# Substitutions in an antibody Fv against a VbhA domain-containing antitoxin

The target is an antitoxin VbhA domain-containing protein from Bifidobacteriaceae.

Target sequence: MSVQQISPTEQARRARLVKEATHSIEMEGGVFTDASNMDLQQYILGNLTIEECIKRNRYRYGLNNG

Starting Fv, with heavy (H:) and light (L:) chains each numbered sequentially: VH: QVQLQESGPGLVKPSETLSLTCTVSGGSLGQLFYSWGWIRQPPGKGLEWIGSILKKSYATYNPSLKSRVTISVDTSKNQFSLKMNSMTAADTAVYYCARQRLGFFTSLGSFLGDYFSYWGQGTLVTVSS VL: QSALTQPPSVSGAPGQRVAISCTGSSATIGPGNPVHWYQQLPRTAPKLLIYGNSKRPSGVPDRFSGSQSGTSASLVITGLQPEDEADYFCQSVDSNLFSFVFGTGTKVTVL

This is the structural model for those sequences.
Amino acid sequence: MSVQQISPTEQARRARLVKEATHSIEMEGGVFTDASNMDLQQYILGNLTIEECIKRNRYRYGLNNG
Amino acid sequence: QVQLQESGPGLVKPSETLSLTCTVSGGSLGQLFYSWGWIRQPPGKGLEWIGSILKKSYATYNPSLKSRVTISVDTSKNQFSLKMNSMTAADTAVYYCARQRLGFFTSLGSFLGDYFSYWGQGTLVTVSS
Amino acid sequence: QSALTQPPSVSGAPGQRVAISCTGSSATIGPGNPVHWYQQLPRTAPKLLIYGNSKRPSGVPDRFSGSQSGTSASLVITGLQPEDEADYFCQSVDSNLFSFVFGTGTKVTVL
């Protein structure tokens, strides 16, 4: 496992962005899966980019082959 | 509330490059679950997605246009832009910018999809011979 | 290259029901690949009308409804009103091309 060691300040910023964005989706009736929540935690830690999270999510829902 | 406004020339000569800018107000280009797109509509015809960009560098394009289209972001101005090379009369259309709500990180039963939630008013671009 | 097919036009009298079909394929419509709908009033930009197959944004009347079955989707307008005269477009993702595709468009005429 490769930890990209982003700063605690950046991790906190990412955590706030994720919390705000997921709350917005939940208010629209969205229900996050454990797999999606795990990917978002990896984004907060700096191990995934948001682009990688999008690709992984779309793959799980059959929206592309990549 | 988010507002989008297209700007750029209304007339482009054949073979030249179209350059359009969309200015976003009331929201940030950096918001996590949104990407920013360009869609066009030839007069009296349907809608065609051109491409979308997430953050600064993750762009996706309509395969039929990909070879001549570039979308970029200027975060300091909260703007994103379209460049389309080699314009022809077939490219005459109203060009819209739009905010795209990304559908991810949810269960299948709550999946919202990738839809365009806010649109600019559009700008007519005519390619004259 | 047409991924989503709609009838070119439908019409109805005020108060009537009209339905607009959106026909795709297994790559464009199905479970996990929802359909969205846009209303375009004359000389205006499209406006989101239905998302996620059947959800209405705030401000869209409940006489607009959407559904999805198999590889097709449908937009239904009940209680048709003169202000509903517009073009309507469906939209989804082509999962093979990773491309966002719009339907061919339907003009609704209110008689």
């Amino acid at each position: 496992m490769s930890v990209q060691q982003i700063s605690p300040t950046e991790q906190a910023r990412r955590a706030r962005l994720v919390k705000e964005a997921t709350h917005s989706i939940e208010m629209e009736g969205g229900v996050f899966t454990d797999a999606s929540n795990m990917d978002l935690q990896q984004y907060i830690l700096g191990n995934l980019t948001i682009e990688e999270c999008i690709k992984r999510n779309r793959y799980r829902y059959g929206l592309n082959n990549g | 509330q988010v507002q989008l406004q297209e700007s750029g020339p209304g007339l482009v000569k054949p073979s030249e490059t179209l350059s359009l800018t969309c200015t976003v107000s009331g929201g940030s280009l950096g918001q996590l679950f949104y990407s920013w797109g360009w869609i066009r509509q030839p007069p009296g015809k349907g809608l065609e997605w051109i491409g979308s960009i997430l953050k600064k560098s993750y762009a996706t394009y309509n395969p039929s246009l990909k070879s001549r289209v570039t979308i970029s972001v200027d975060t300091s101005k909260n703007q994103f832009s379209l460049k389309m090379n080699s314009m022809t009369a077939a490219d005459t259309a109203v060009y819209y910018c739009a905010r795209q709500r990304l559908g991810f990180f949810t269960s299948l039963g709550s999946f919202l999809g990738d839809y365009f939630s806010y649109w600019g008013q559009g700008t007519l671009v005519t390619v004259s011979s | 290259q047409s991924a989503l097919t709609q009838p070119p036009s439908v019409s109805g009298a005020p108060g009537q029901r009209v339905a607009i079909s959106c026909t795709g394929s297994s790559a464009t419509i199905g479970p996990g690949n929802p359909v969205h709908w846009y209303q375009q009033l004359p000389r205006t930009a499209p406006k989101l009308l239905i998302y996620g197959n059947s959800k209405r944004p705030s401000g869209v009347p409940d006489r607009f409804s959407g559904s999805q079955s198999g590889t097709s989707a449908s937009l239904v307008i009940t209680g048709l009103q003169p202000e509903d005269e517009a073009d309507y477009f469906c939209q989804s993702v082509d999962s093979n091309l990773f491309s966002f595709v719009f339907g061919t468009g339907t003009k609704v005429t209110v008689l």

All structures and binding effects here are model predictions and may differ from what experiments would show.

## CDR-H2 and the target helix around E51

The first design introduces H:L54R/H:K55Y. H:L54 grazes target residues I50, E51 and I54 (target residues carry no prefix), and H:K55 rests against I50. The variant is predicted to bind more tightly than the starting Fv and becomes the incumbent, the basis for further substitutions. The pose shifts, and H:R54 forms a salt bridge with E51 while H:Y55 has no stable contact. The charge pair is the likelier source of the gain.

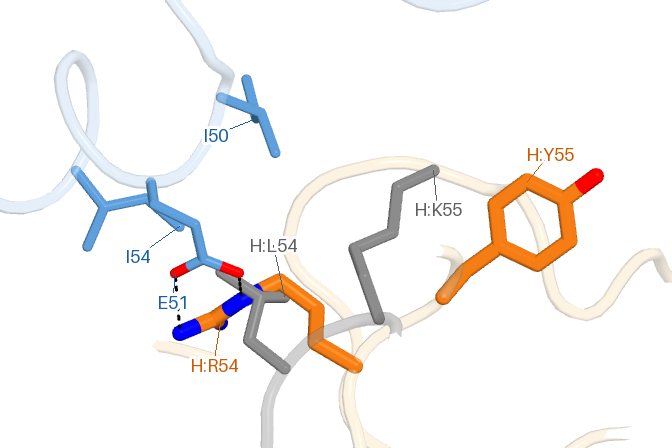
H:L54R/H:K55Y near I50, E51 and I54, with old side chains gray, new ones orange and target residues blue. The close-ups each come from a single predicted structure, whose polar contacts are dashed; only those that persist from model to model count as bonds in the text.

H:K56T/H:F111Y replaces a lysine with no stable contact and a phenylalanine lying against L63. Once both are made, the modelled interaction is greatly strengthened, and this design becomes the incumbent. The pose shifts again: H:T56 hydrogen-bonds to E51 in place of H:S57, H:Y55 reaches I50, and H:Y111 stays on L63. A short hydroxyl side chain appears to suit E51, though either substitution may contribute.

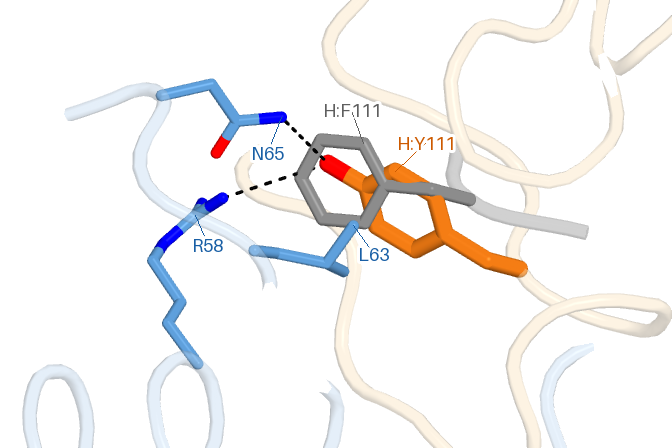
H:F111Y near R58, L63 and N65.

H:R54Y/H:L108F changes the arginine touching E51 and I54, and a leucine that skims Y61. Predicted binding deteriorates sharply relative to the incumbent. H:Y54 still meets E51 but cannot pair with its charge, and H:F108 finds no stable partner. The lost salt bridge is a plausible cause.

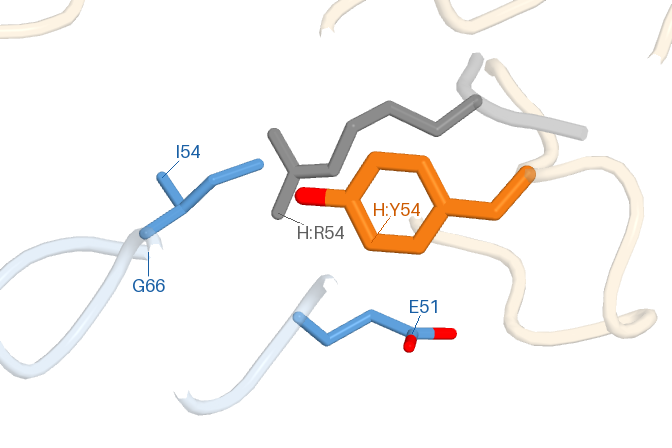
H:R54Y near E51 and I54.

H:R54V/L:K55R replaces the same arginine along with a lysine at the fringe of E28 and G29. The calculation suggests much poorer binding. H:V54 only brushes I54, while L:R55 stays as peripheral as the lysine. Both designs that remove H:R54 fare badly, which supports a role for its charge.

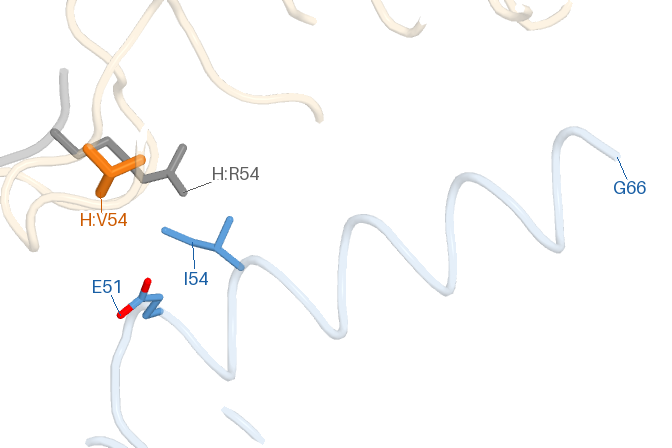
H:R54V near E51 and I54.

In H:Y55R/L:F98Y, the outgoing tyrosine lies against I50 and the phenylalanine has no stable contact. This variant is predicted to bind far less tightly than the incumbent. H:R55 hydrogen-bonds to Y43 but approaches R13, and L:Y98 remains unengaged. Repulsion between the two arginines probably outweighs the new bond.

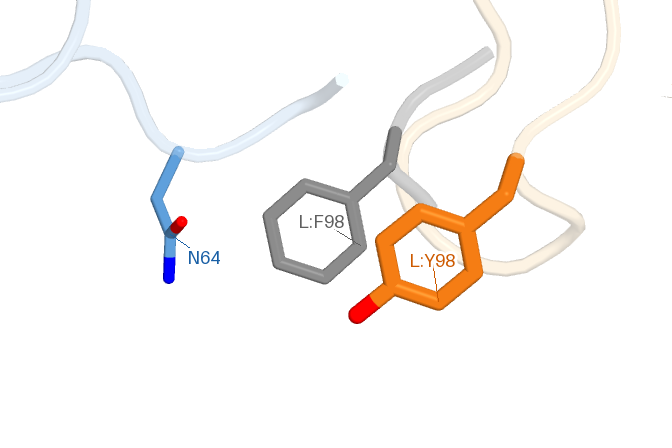
L:F98Y near N64.

## CDR-H3 between E28 and Y61

H:R101Y/H:F105R alters the long heavy-chain loop. H:R101 hydrogen-bonds to S24, touches I25 and forms a salt bridge with E28, while H:F105 loosely borders V31, F32, T33, S36, N57 and Y61. With these substitutions, the modelled interaction is severely undermined. H:Y101 keeps only I25, and H:R105 merely grazes G30 and V31. The likely costs are the lost polar bonds and a new charge without a partner.

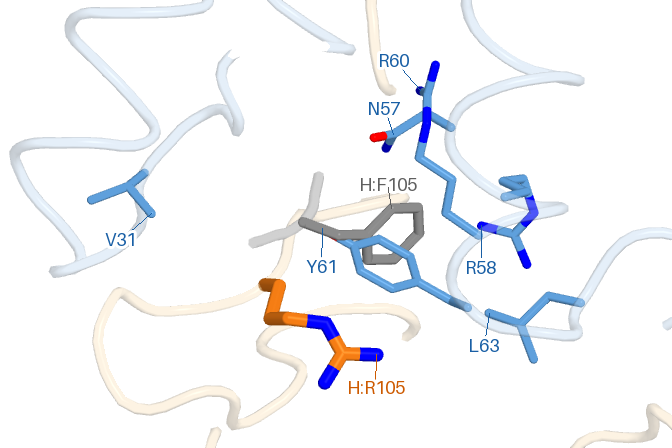
H:F105R near V31, N57, R58, R60 and Y61.

H:F105I/L:P31A exchanges that loosely seated phenylalanine and a proline with no stable contact. Predicted binding improves, and both substitutions enter the incumbent. H:I105 settles against Y61, while L:A31 stays off the target. Elsewhere, H:F33 gains F32, H:L102 gains I54 and H:Y115 closes on E28, although other contacts lapse. A smaller aliphatic side chain may let the loop seat better.

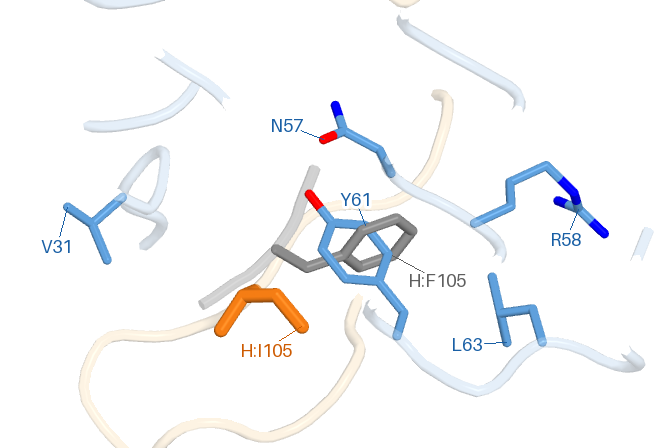
H:F105I near V31, N57 and Y61.

## CDR-H1, CDR-H2 and the light-chain rim

H:T56R/L:K55Y removes the threonine bonded to E51 and a lysine that skims E28. Modelling suggests much poorer binding. H:R56 ends up near R13 instead of pairing with E51, H:Y55 leaves I50, and L:Y55 has no stable contact. As at H:55, a positive charge here is probably repelled by R13.

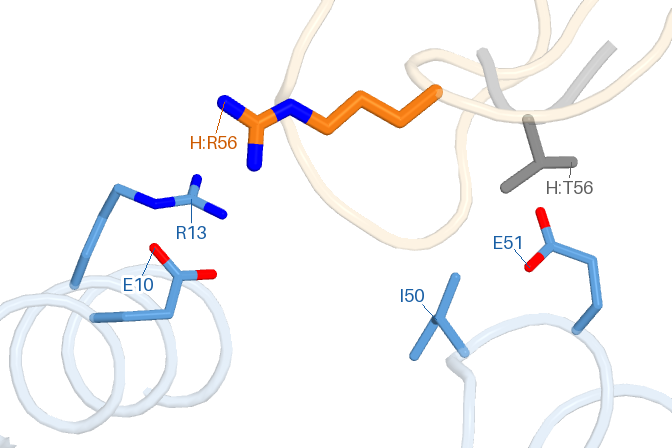
H:T56R near E10, R13, I50 and E51.

H:G30I/H:Y34N changes two marginal residues, the glycine beside L17 and the tyrosine beside S24 and E28. The variant is expected to bind less tightly than the incumbent. H:I30 now leans on L17, H:N34 is disengaged, and H:D114 gains a salt bridge with R58. These contacts do not explain the decline.

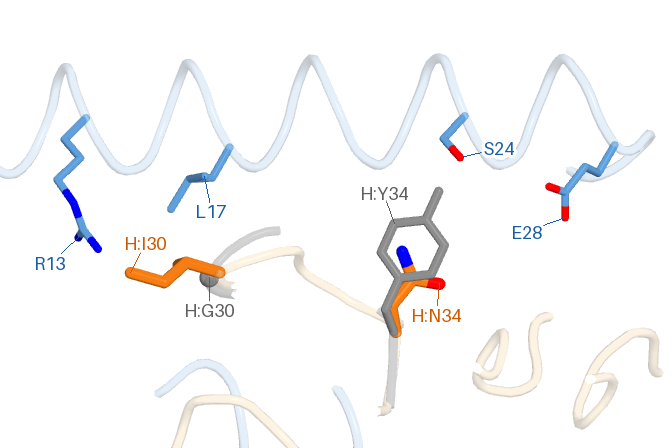
H:G30I/H:Y34N near R13, L17, S24 and E28.

H:Y55H/L:F98Q replaces aromatic residues touching I50 and N64, respectively. Once the pair is in place, the computed interaction is about as strong as before, and the incumbent stays. H:H55 only brushes I50, and L:Q98 moves to N65. Close contact with I50 seems dispensable at H:55, consistent with charge being the difficulty in H:Y55R.

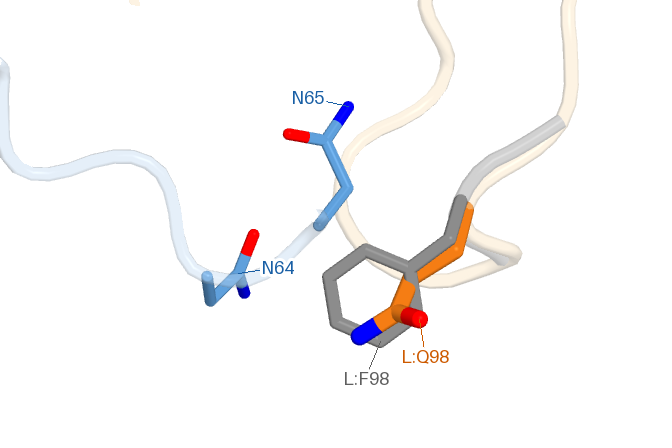
L:F98Q near N64 and N65.

## The surface around T33 and Y61

H:Y34I/H:I105M changes the tyrosine bordering S24 and E28 and the isoleucine on Y61. Predicted binding is essentially unchanged, and the pair is not carried forward. H:I34 has no stable contact, while H:M105 spans T33 and Y61. Both positions appear to tolerate some variation, unless opposing effects cancel.

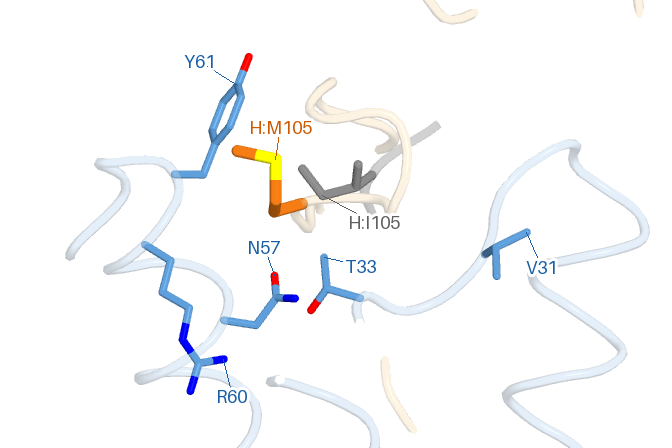
H:I105M near T33, N57 and Y61.

H:I105L/L:Y51R varies the same isoleucine and a framework tyrosine that touches E28 and hydrogen-bonds to its backbone. The calculation suggests similar binding, so the incumbent remains. L:R51 keeps both interactions, and H:L105 reaches T33, R60 and Y61 while its backbone bonds to N57. The added contacts bring no evident gain, so an aliphatic group against Y61 may suffice.

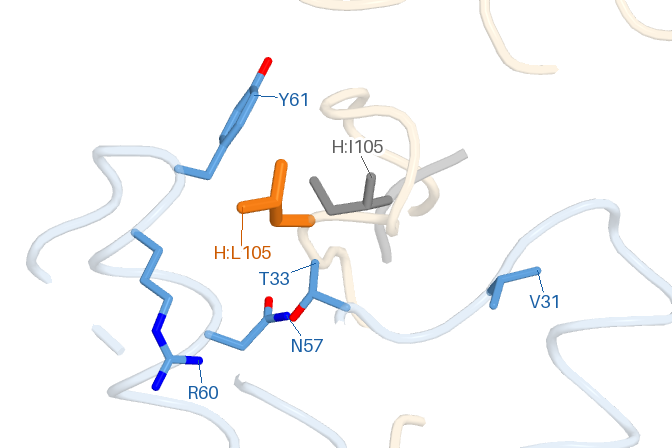
H:I105L near T33, N57, R60 and Y61.

## CDR-H1 and CDR-H3 across the target face

H:G30L/H:G103S adds side chains to glycines that lightly contact L17 and Y61, respectively. This variant is predicted to bind less tightly than the incumbent. H:L30 rests on L17, and H:S103 skims R58 and L63. Both bulky replacements of H:G30 accompany a decline, so the loop may need glycine's backbone freedom, although neither is tested alone.

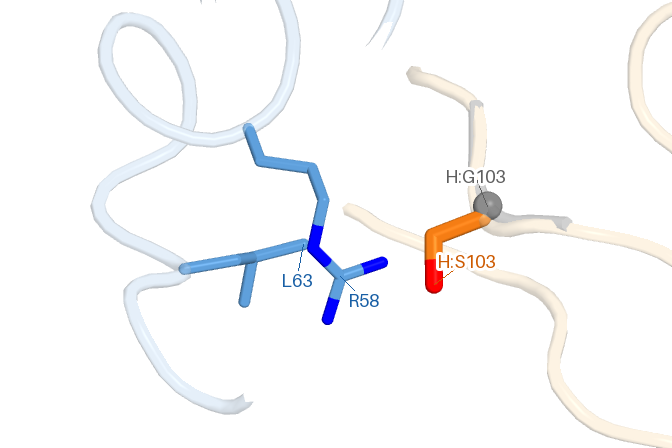
H:G103S near R58 and L63.

H:L32P/H:F104Y replaces a leucine nestled among L17, V18, Y43 and I50, and a phenylalanine against I25 and G30. With this pair, the modelled interaction is greatly weakened. H:P32 loses V18 and Y43, H:Y104 trades G30 for F32, and H:F33 leaves I25. Proline probably fills the hydrophobic patch poorly, and the added hydroxyl may be costly in nonpolar surroundings.

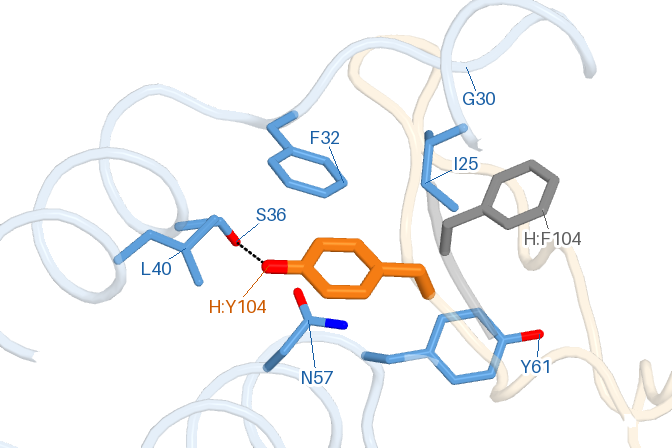
H:F104Y near I25, G30 and F32.

H:S107D/H:Y115I changes a serine grazing V31 and a tyrosine that lies against E28 and hydrogen-bonds to it. Predicted binding falls steeply relative to the incumbent. H:D107 stays marginal, and H:I115 loses contact. The hydrogen bonds from H:R101 to S24 and from L:Y51 to the E28 backbone also vanish, pointing to a disrupted polar network around E28.

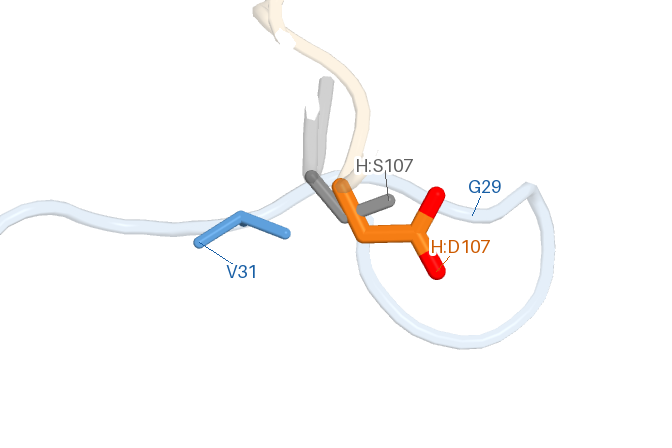
H:S107D near G29 and V31.

H:R101L/H:Y111Q removes the arginine bonded to S24 and E28 and the tyrosine on L63. Modelling suggests far poorer binding. H:L101 touches only I25, while H:Q111 retains L63. As with H:R101Y, nonpolar contact apparently cannot replace the salt bridge and hydrogen bond.

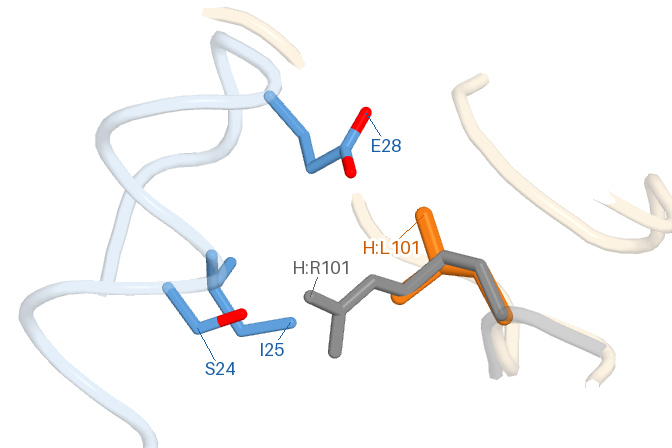
H:R101L near S24, I25 and E28.

H:I105F/H:Y111F restores the starting residues at positions now touching Y61 and L63. The variant is predicted to bind less tightly than the incumbent. Both contacts survive and the H:F105 backbone bonds to N57, but H:F33, H:L102 and H:Y115 lose the contacts gained with H:F105I/L:P31A. That reversal suggests the ring at H:105 unsettles its surroundings, though the missing hydroxyl at H:111 may also matter.

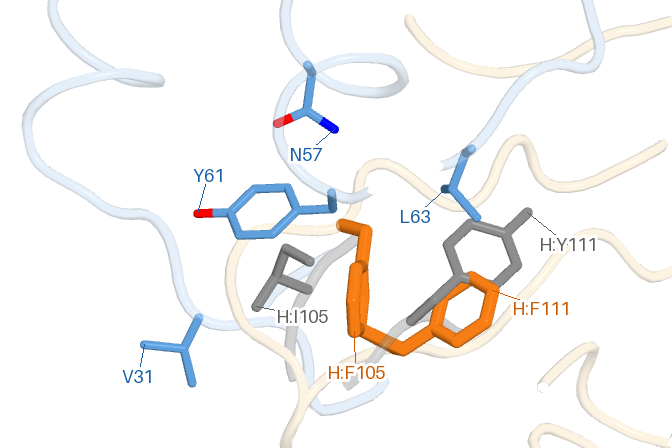
H:I105F/H:Y111F near V31, N57, Y61 and L63.

## The interface as a whole

The best design combines H:L54R/H:K55Y/H:K56T/H:F105I/H:F111Y/L:P31A. It is predicted to bind far better than the starting Fv, and its interface is modelled with confidence.

Final sequence: VH: QVQLQESGPGLVKPSETLSLTCTVSGGSLGQLFYSWGWIRQPPGKGLEWIGSIRYTSYATYNPSLKSRVTISVDTSKNQFSLKMNSMTAADTAVYYCARQRLGFITSLGSYLGDYFSYWGQGTLVTVSS VL: QSALTQPPSVSGAPGQRVAISCTGSSATIGAGNPVHWYQQLPRTAPKLLIYGNSKRPSGVPDRFSGSQSGTSASLVITGLQPEDEADYFCQSVDSNLFSFVFGTGTKVTVL

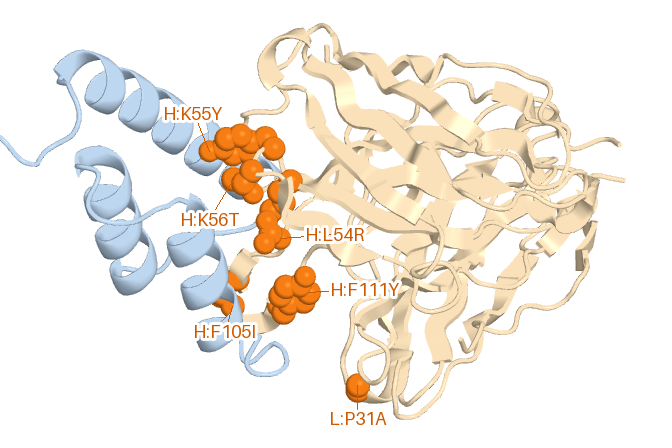
The final complex, with the target pale blue, the binder pale orange and side chains that differ from the start as orange spheres.

Because every design changes two residues, preferences at single positions are inferences. The predictions favor polar partners for two target glutamates. E51 takes an arginine at H:54 and a small hydrogen-bond donor at H:56. E28 takes an arginine at H:101, which also reaches S24, and a tyrosine at H:115, while tyrosine or arginine at L:51 serves its backbone.

Around these anchors, the predictions favor hydrophobic contact: leucine at H:32 against L17, V18, Y43 and I50, phenylalanines at H:33 and H:104 against I25, and isoleucine, leucine or methionine at H:105 against Y61. Tyrosine at H:111 covers L63. They disfavor positive charge at H:55 or H:56 near R13, bulky residues in place of H:G30, and any exchange of the glutamate salt bridges for nonpolar contact.